# Reshaping a helical minibinder against a barstar-domain protein

The surface this binder covered was a run of helices and two loops on a barstar (barnase inhibitor) domain-containing protein from Winkia. Acidic side chains were scattered across it, mixed with aromatic and branched hydrophobic ones. The binder, 74 residues long, met it with two helices.

Target sequence: MDIISRQFFPHLEGRVVENIWPYLTGEYQKIVNFDASVGEFWDAMGSALEGASVAGYRVPEELLKAVEEECDDLSYAPDSIDRWIATRFLDKIRAFDDVPASVS

Starting binder: DDDDDRRRLRRNAREVRERIGRRARRLRVLLRASRRSGGGLDDDARVIAIFLIRKIIRLIGFYIYLARKARRAR

The two are predicted to dock like this:
């Protein structure tokens, strides 16, 4: 299954979703694509991060830091919904052991 | 100060309520389209509907948290 509307993703959201995509279940891929189909790319990234947390996938630290930096750059307050969407699974993801690079 | 915190929390709660409304609208559109086809929800639509319901429930919980926090800030 391909990522819908990939060319319209903002740079960060696109990088995060592409990185996680191979590790998502088909169900999470469908919801990420639904969010993208209605133009909600921040929510699509949040759904991908949730899917990574469910899959036990350790997202590369540079991407997790980039997500936090984007929240700071956009001045999201600590209890705003957009920061909550982006960051609620990051601690769980960081706790996973590193995945061997490219499964080998 | 407390007044700034209260204003921020109220603004954040409004945003959560608006987000709930958008997701509920998308759920209604999905369910209406399934009714018109006469076959009920197909597998893809069922997956999406379940996730929308879960997102709405989580957002309601977040709204309640923000509302409680705003009352305590007084």
């Amino acid at each position: 299954m391909d990522i819908i509307s990939r060319q319209f993703f903002p740079h960060l959201e696109g990088r995060v979703v592409e990185n996680i995509w191979p590790y998502l279940t088909g169900e999470y891929q469908k919801i990420v694509n639904f969010d993208a189909s209605v133009g909600e790319f921040w929510d699509a990234m949040g759904s991908a991060l949730e899917g990574a947390s469910v899959a036990g996938y350790r997202v590369p630290e540079e991407l997790l830091k980039a997500v936090e930096e984007e929240c700071d750059d956009l001045s999201y307050a600590p209890d705003s919904i957009d920061r909550w969407i982006a960051t609620r699974f990051l601690d769980k993801i960081r706790a996973f052991d590193d995945v061997p690079a490219s499964v080998s | 100060d407390d007044d700034d915190d209260r204003r921020r929390l109220r603004r954040n709660a409004r945003e959560v309520r608006e987000r709930i409304g958008r997701r509920a609208r998308r759920l209604r559109v999905l369910l209406r389209a399934s009714r018109r086809s006469g076959g009920g929800l197909d597998d893809d639509a069922r997956v999406i509907a379940i996730f929308l319901i879960r997102k709405i429930i989580r957002l309601i919980g977040f709204y309640i948290y923000l509302a409680r926090k705003a009352r305590r800030a007084r």

All structures and binding effects here were computed, and none was tested experimentally. Each step mutated the incumbent, the best design up to that point, and was compared with it. Mutations always refer to the binder.

## Step 1: Asn12Tyr/Phe51Leu/Lys55Leu

With Asn12Tyr/Phe51Leu/Lys55Leu present, the binder's hold was predicted to loosen. Asn12, on the first helix, had hydrogen-bonded to target Asp79. On the second, Phe51 had rested against target Glu27, Tyr28 and Ile31, while Lys55 paired with Asp35 and hydrogen-bonded to Ser47. The variant had no reliable bound arrangement, and no single mutation could be blamed. The starting design stayed.

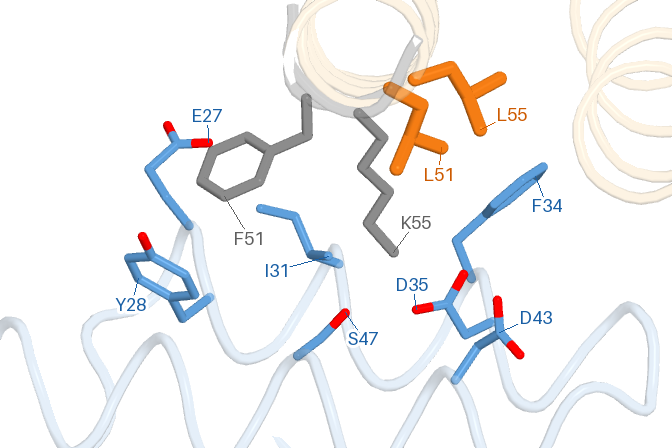
Phe51Leu and Lys55Leu near target Tyr28, Ile31, Asp35 and Ser47, with old side chains in gray, new ones in orange and target residues in blue. Each close-up shows one of several predicted models, with close polar atoms joined by dashes; the description keeps to bonds found in a majority of the models.

## Step 2: Arg10Leu

Predicted binding improved with Arg10Leu, which was carried forward. Neither side chain at this first-helix position made lasting contact with the target. Elsewhere, binder Asn12 settled against target Asp79, and binder Arg22 lost its salt bridge to Glu40. These shifts did not explain the gain, though leucine may have steadied an arginine-crowded helix.

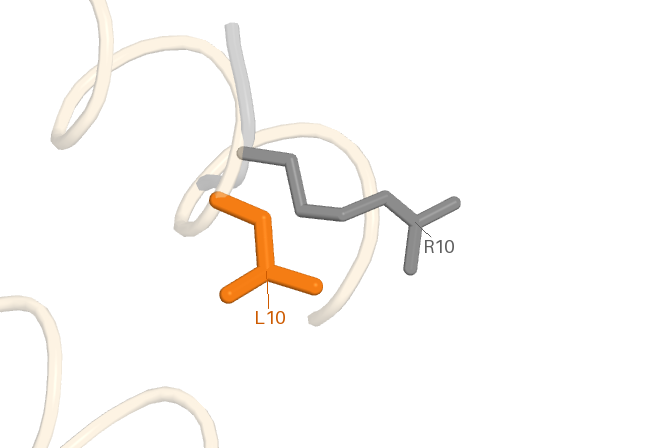
Arg10Leu, with no target residue close enough to draw.

## Step 3: Arg28Ser

Arg28Ser was likely detrimental to binding relative to the incumbent, and was dropped. This first-helix position also had no consistent target contact before or after. Serine favors helices less than arginine does, so the cost may have arisen within the binder.

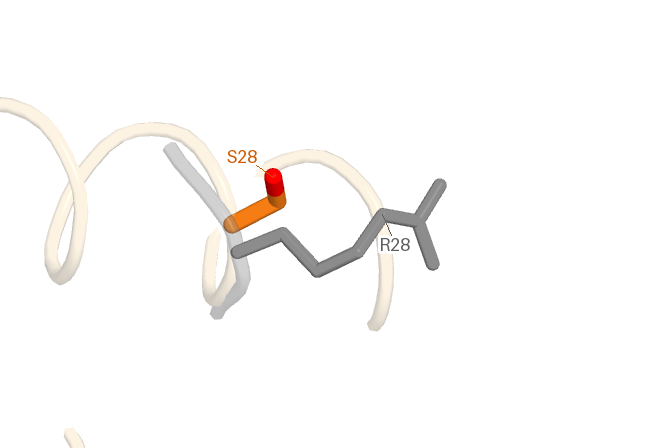
Arg28Ser, with no target residue in range.

## Step 4: Arg26Tyr

Arg26Tyr raised the computed affinity above the incumbent's and was kept. Arg26, on the first helix, had lain against target Phe34, Val38 and Glu40, forming a salt bridge with the last. Tyrosine kept those neighbors and hydrogen-bonded to Glu40 instead. Its ring plausibly suited the hydrophobic patch better, while its hydroxyl still served the acid. Binder Arg22 also regained its bridge to Glu40, although Leu59 lost contact with target Trp84.

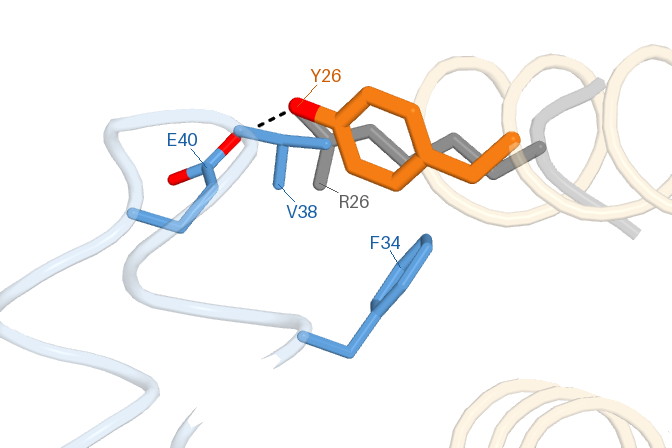
Arg26Tyr beside target Phe34, Val38 and Glu40.

## Step 5: Val47Phe

For Val47Phe, the predicted outcome was a large loss of affinity. Val47, early in the second helix, had sat against target Glu27 and Lys30. With phenylalanine, the complex could not be modeled convincingly, perhaps because the ring was too bulky for that space. Valine stayed.

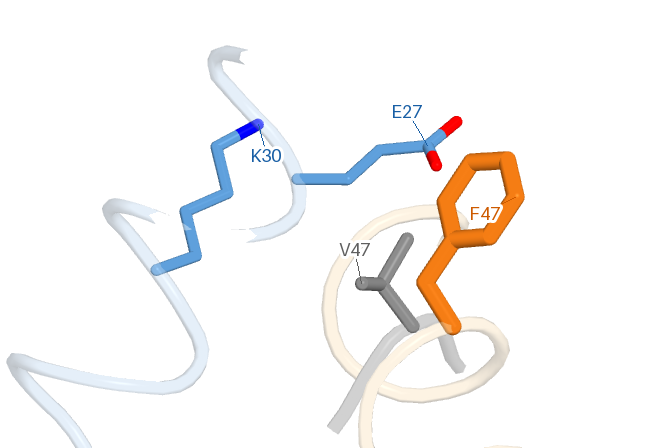
Val47Phe next to target Glu27 and Lys30.

## Step 6: Arg8Gln/Arg22Phe/Leu66Lys

Once Arg8Gln/Arg22Phe/Leu66Lys was introduced, the modeled grip loosened sharply. Arg8 and Arg22 had formed salt bridges with target Asp79 and Glu40, respectively, and Leu66 had only grazed Asp79. No dependable binding geometry emerged. Losing those charge pairs may have hurt, but the mutations were not separated, and the set was discarded.

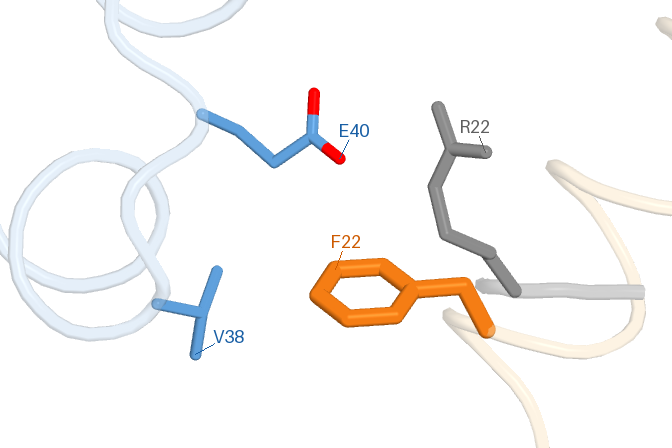
Arg22Phe near target Val38 and Glu40.

## Step 7: Leu9Ile

Predicted binding held with Leu9Ile. Leucine, early in the first helix, had leaned on target Asp79, whereas isoleucine merely brushed it, and binder Lys69 picked up a salt bridge to the same aspartate. Close packing here seemed to matter little. The incumbent kept its leucine.

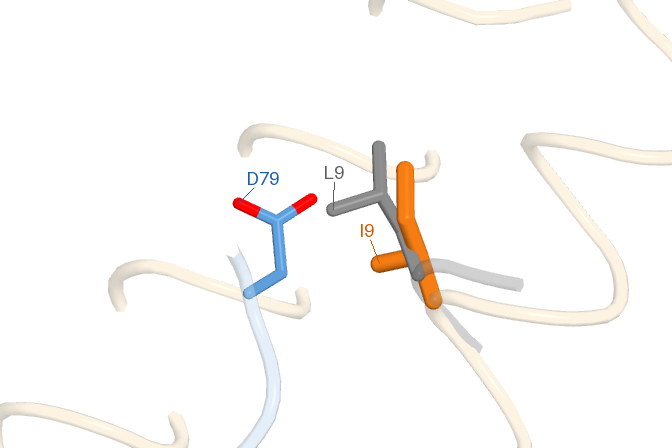
Leu9Ile beside target Asp79.

## Step 8: Val16Ala/Val47Ile/Phe51Tyr

Val16Ala/Val47Ile/Phe51Tyr was expected to benefit binding, and all three mutations entered the incumbent. Ala16 still touched target Ile81, as valine had. Ile47 kept target Glu27 and traded Lys30 for Ile31, a more hydrophobic partner. Tyr51 gave up Glu27 and Tyr28, stayed on Ile31 and hydrogen-bonded to Asp35, which phenylalanine could not do.

Nearby, binder Lys55 left target Asp35 and Ser47 for a salt bridge with Asp43. Binder Arg58 came to rest on Trp84, and Asn12 slipped off Ser80. Both the new packing and the new hydrogen bond were plausible contributors, but the credit belonged to the set.

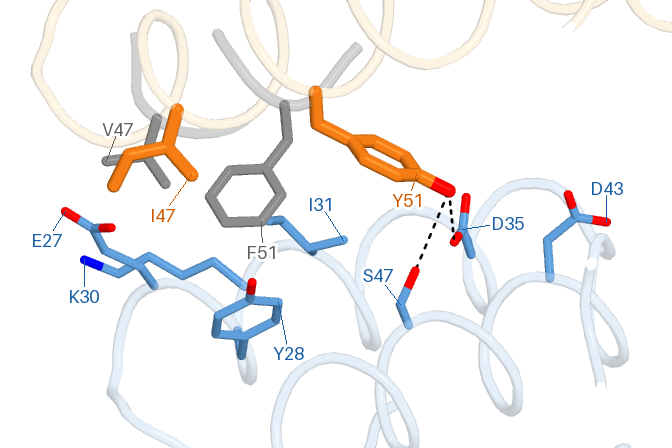
Phe51Tyr and Val47Ile among target Glu27, Tyr28, Lys30, Ile31 and Asp35.

## Step 9: Arg23Lys/Lys55Ile/Leu59Phe

Arg23Lys/Lys55Ile/Leu59Phe left the computed affinity about where it was. Arg23 had bridged target Glu40 and Asp43, and lysine bridged Asp35 and Asp43. Ile55 lost the lysine's pairing with Asp43 and only skimmed target Arg88. Leu59 had scarcely reached target Ile81, while phenylalanine lay against Ile81, Trp84 and Ile85. Gains and losses may have canceled, or all may have been small. None was retained.

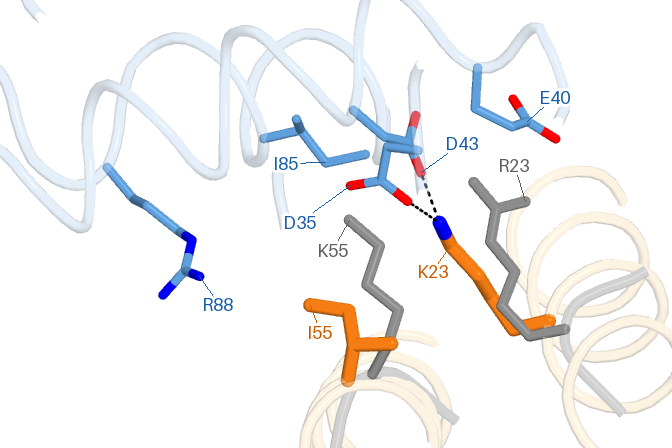
Arg23Lys and Lys55Ile near target Asp35, Glu40, Asp43 and Arg88.

## Step 10: Leu59Phe

For Leu59Phe alone, the prediction was essentially no change in affinity. The larger side chain reached from the second helix to target Ile81 and Ile85, where leucine had made only a glancing contact with Ile81. There was apparently room for a ring but no clear reward, so leucine remained.

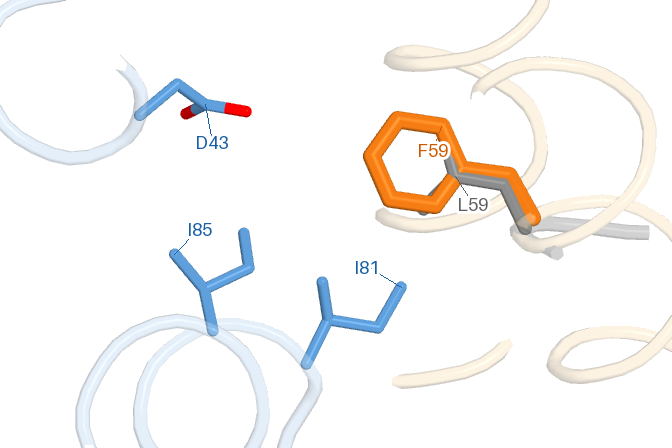
Leu59Phe near target Asp43, Ile81 and Ile85.

## Step 11: Arg14Glu

With Arg14Glu in place, the binder's hold was expected to stay much the same. Neither residue engaged the target from this first-helix position, which probably explained why reversing the charge was tolerated. The mutation was not adopted.

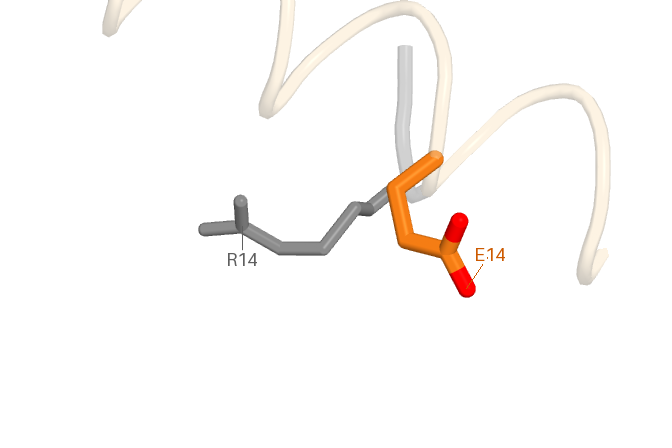
Arg14Glu, with no target residue near enough to show.

## Step 12: Ile48Gln

Modeled binding worsened greatly with Ile48Gln. Ile48, on the second helix, had nestled against target Lys30, Ile31 and Phe34, and the variant found no trustworthy placement. A polar amide probably could not replace a branched hydrocarbon on this oily patch. Isoleucine stayed.

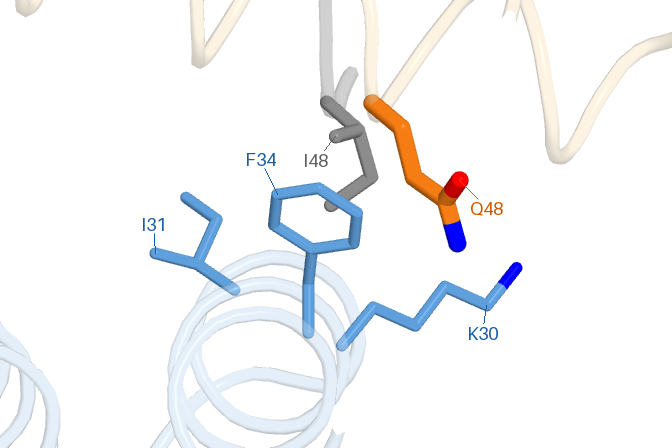
Ile48Gln against target Lys30, Ile31 and Phe34.

## Step 13: Arg19Lys/Leu59Phe/Tyr63Lys

Arg19Lys/Leu59Phe/Tyr63Lys was likely to be strongly detrimental to binding and was rejected. Arg19 had bridged target Asp43 and Asp82 while lying on Ile81. Leu59 had been at the edge of Ile81, and Tyr63 had no stable target contact. The variant's position on the target was uncertain. Since Leu59Phe alone had been neutral, suspicion fell on the other mutations or the combination.

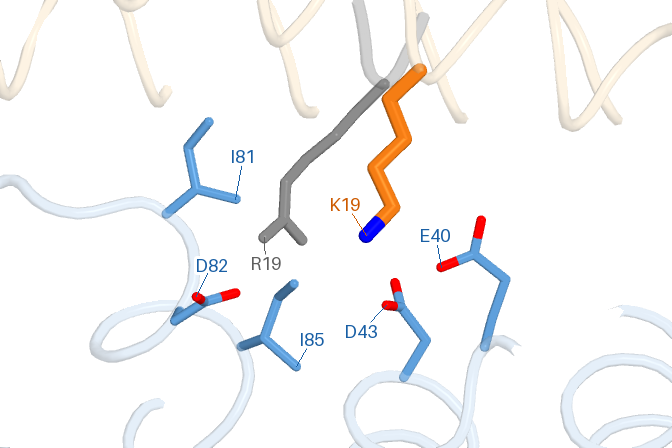
Arg19Lys near target Asp43, Ile81 and Asp82, with the variant laid onto the earlier design's pose.

## Step 14: Arg58Gln

Arg58Gln retained roughly the incumbent's predicted affinity. Arginine, on the second helix, had rested on target Trp84, close to the like-charged Arg88. Glutamine kept the Trp84 contact without that charge, but binder Arg54 now approached Arg88, perhaps replacing one repulsion with another. The incumbent was unchanged.

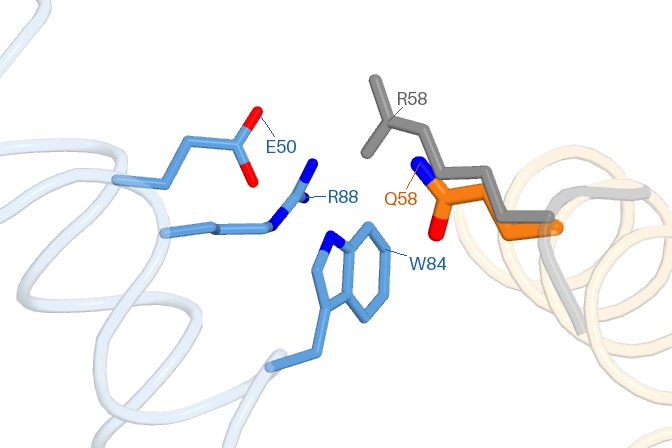
Arg58Gln near target Glu50, Trp84 and Arg88.

## Step 15: Phe62Gly

The computed outcome for Phe62Gly was a loss of affinity. The ring had spread across target Asp79, Ser80, Ile81 and Trp84, and glycine kept none of these contacts. Lost packing was the likely cause, possibly compounded by glycine's tendency to destabilize a helix. Phenylalanine stayed.

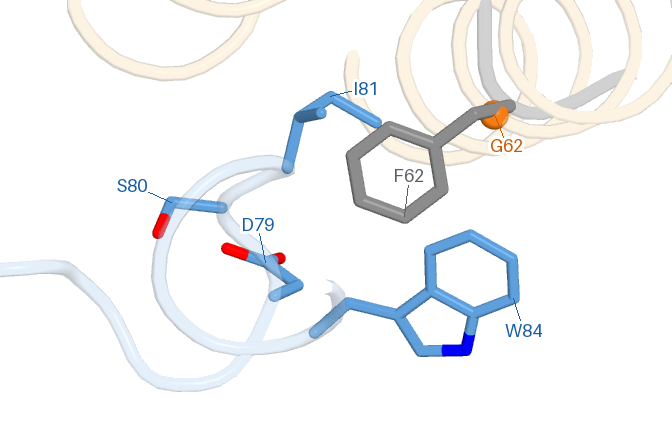
Phe62Gly facing target Asp79, Ser80, Ile81 and Trp84.

## Step 16: Tyr26Leu

Given Tyr26Leu, the hold on the target was predicted to weaken markedly. Leucine touched only target Phe34, giving up Val38, Glu40 and the hydrogen bond. Binder Arg22 lost its bridge to Glu40, and Arg23 its packing there. Both arginine and tyrosine had spanned this patch and offered Glu40 a polar partner, suggesting that hydrophobicity alone was not enough. Tyrosine was kept.

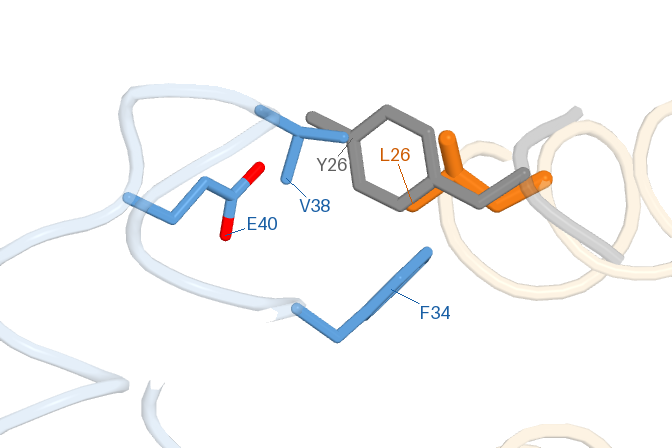
Tyr26Leu beside target Phe34, Val38 and Glu40.

## Step 17: Arg8Asn/Leu52Asn/Lys55Arg

Expected binding held level with Arg8Asn/Leu52Asn/Lys55Arg. Asn8 lost the salt bridge to target Asp79, and Asn52 only brushed Phe34, where leucine had packed. Arg55 preserved the bridge to Asp43 but came near target Arg88. Meanwhile, binder Arg23 swapped Glu40 for Asp35, and Asn12 returned to Ser80. The contacts of Arg8 and Leu52 thus looked dispensable, at least in this combination. The set was not carried forward.

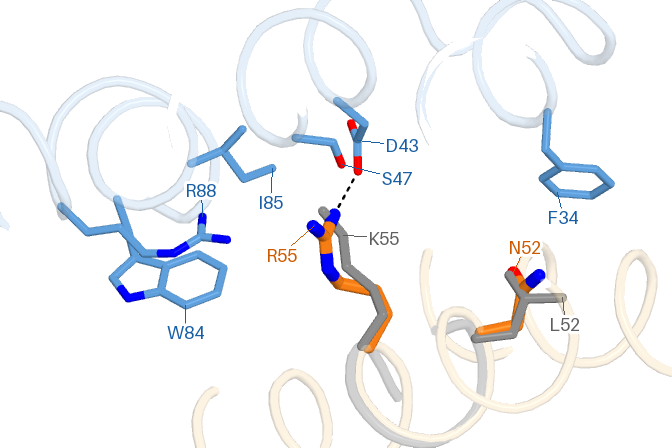
Lys55Arg and Leu52Asn near target Phe34, Asp43 and Arg88.

## Step 18: Ile47Asn

Ile47Asn was expected to harm binding severely and was set aside. Isoleucine had fitted against target Glu27 and Ile31, and with asparagine no credible complex emerged. Together with the phenylalanine result, this suggested that position 47 needed a side chain both nonpolar and compact, like valine or isoleucine.

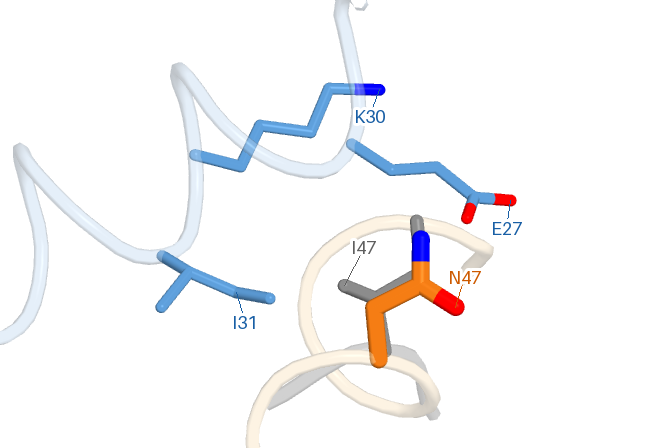
Ile47Asn near target Glu27, Lys30 and Ile31, with the variant superimposed on the earlier design's pose.

## Step 19: Arg19Lys

Arg19Lys alone preserved about the same predicted affinity and was not adopted. Lysine reproduced the salt bridges to target Asp43 and Asp82 and the contact with Ile81, so either long, positive side chain seemed to serve. This pointed to Tyr63Lys, or an interaction among mutations, as the trouble in step 13, though Tyr63Lys was never tried alone.

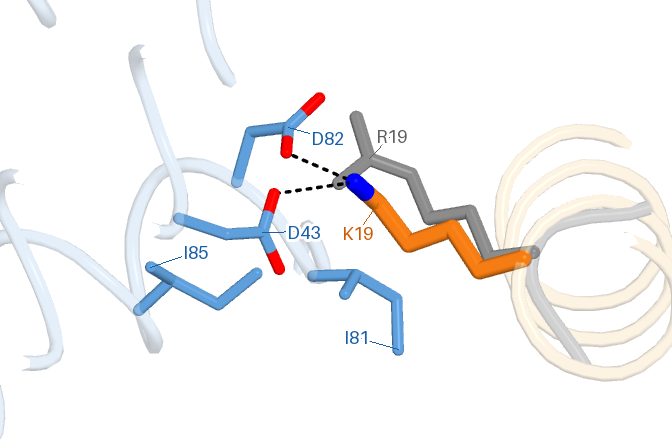
Arg19Lys among target Asp43, Ile81, Asp82 and Ile85.

## The resulting binder

The best design overall was the incumbent from step 8, carrying Arg10Leu/Val16Ala/Arg26Tyr/Val47Ile/Phe51Tyr. It was predicted to bind far better than the start, and its interface was modeled with confidence.

Final binder: DDDDDRRRLLRNAREARERIGRRARYLRVLLRASRRSGGGLDDDARIIAIYLIRKIIRLIGFYIYLARKARRAR

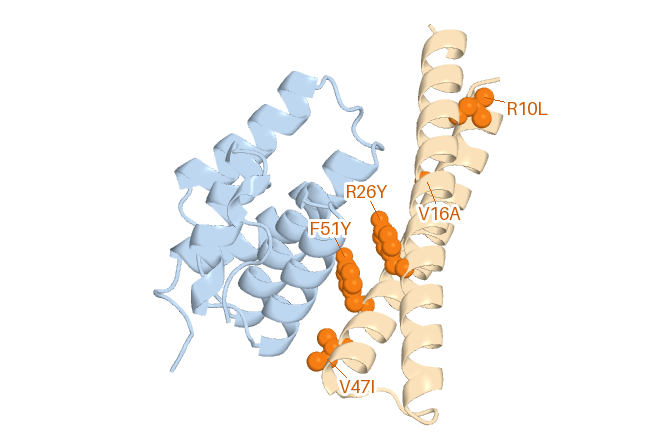
The whole final complex, with the target pale blue, the binder pale orange and the side chains that differ from the start as orange spheres.

## What this target wants from a binder

The predictions favored close hydrophobic packing around target Ile31 and Phe34, with a compact, branched residue at binder position 47 and isoleucine at 48. Beside these, they favored tyrosine at 26, covering Phe34 and Val38 while hydrogen-bonding to Glu40. Tyrosine at 51 played a similar role with Ile31 and Asp35, although it was tested only within a set. At the other end of the site, Phe62 supplied a broad contact with Ile81 and Trp84.

Positive side chains met the target's acids, with arginine or lysine at binder position 19 bridging Asp43 and Asp82, and Arg22 and Arg23 facing Glu40. Positions 9, 14, 58 and 59 tolerated the substitutions tried, without predicted gain.

The predictions argued against polar amides at 47 or 48, a bulky ring at 47, leucine at 26 and glycine at 62. Positions away from the interface also deserved care, since the models favored leucine at 10 and disfavored serine at 28 for reasons the contacts did not reveal.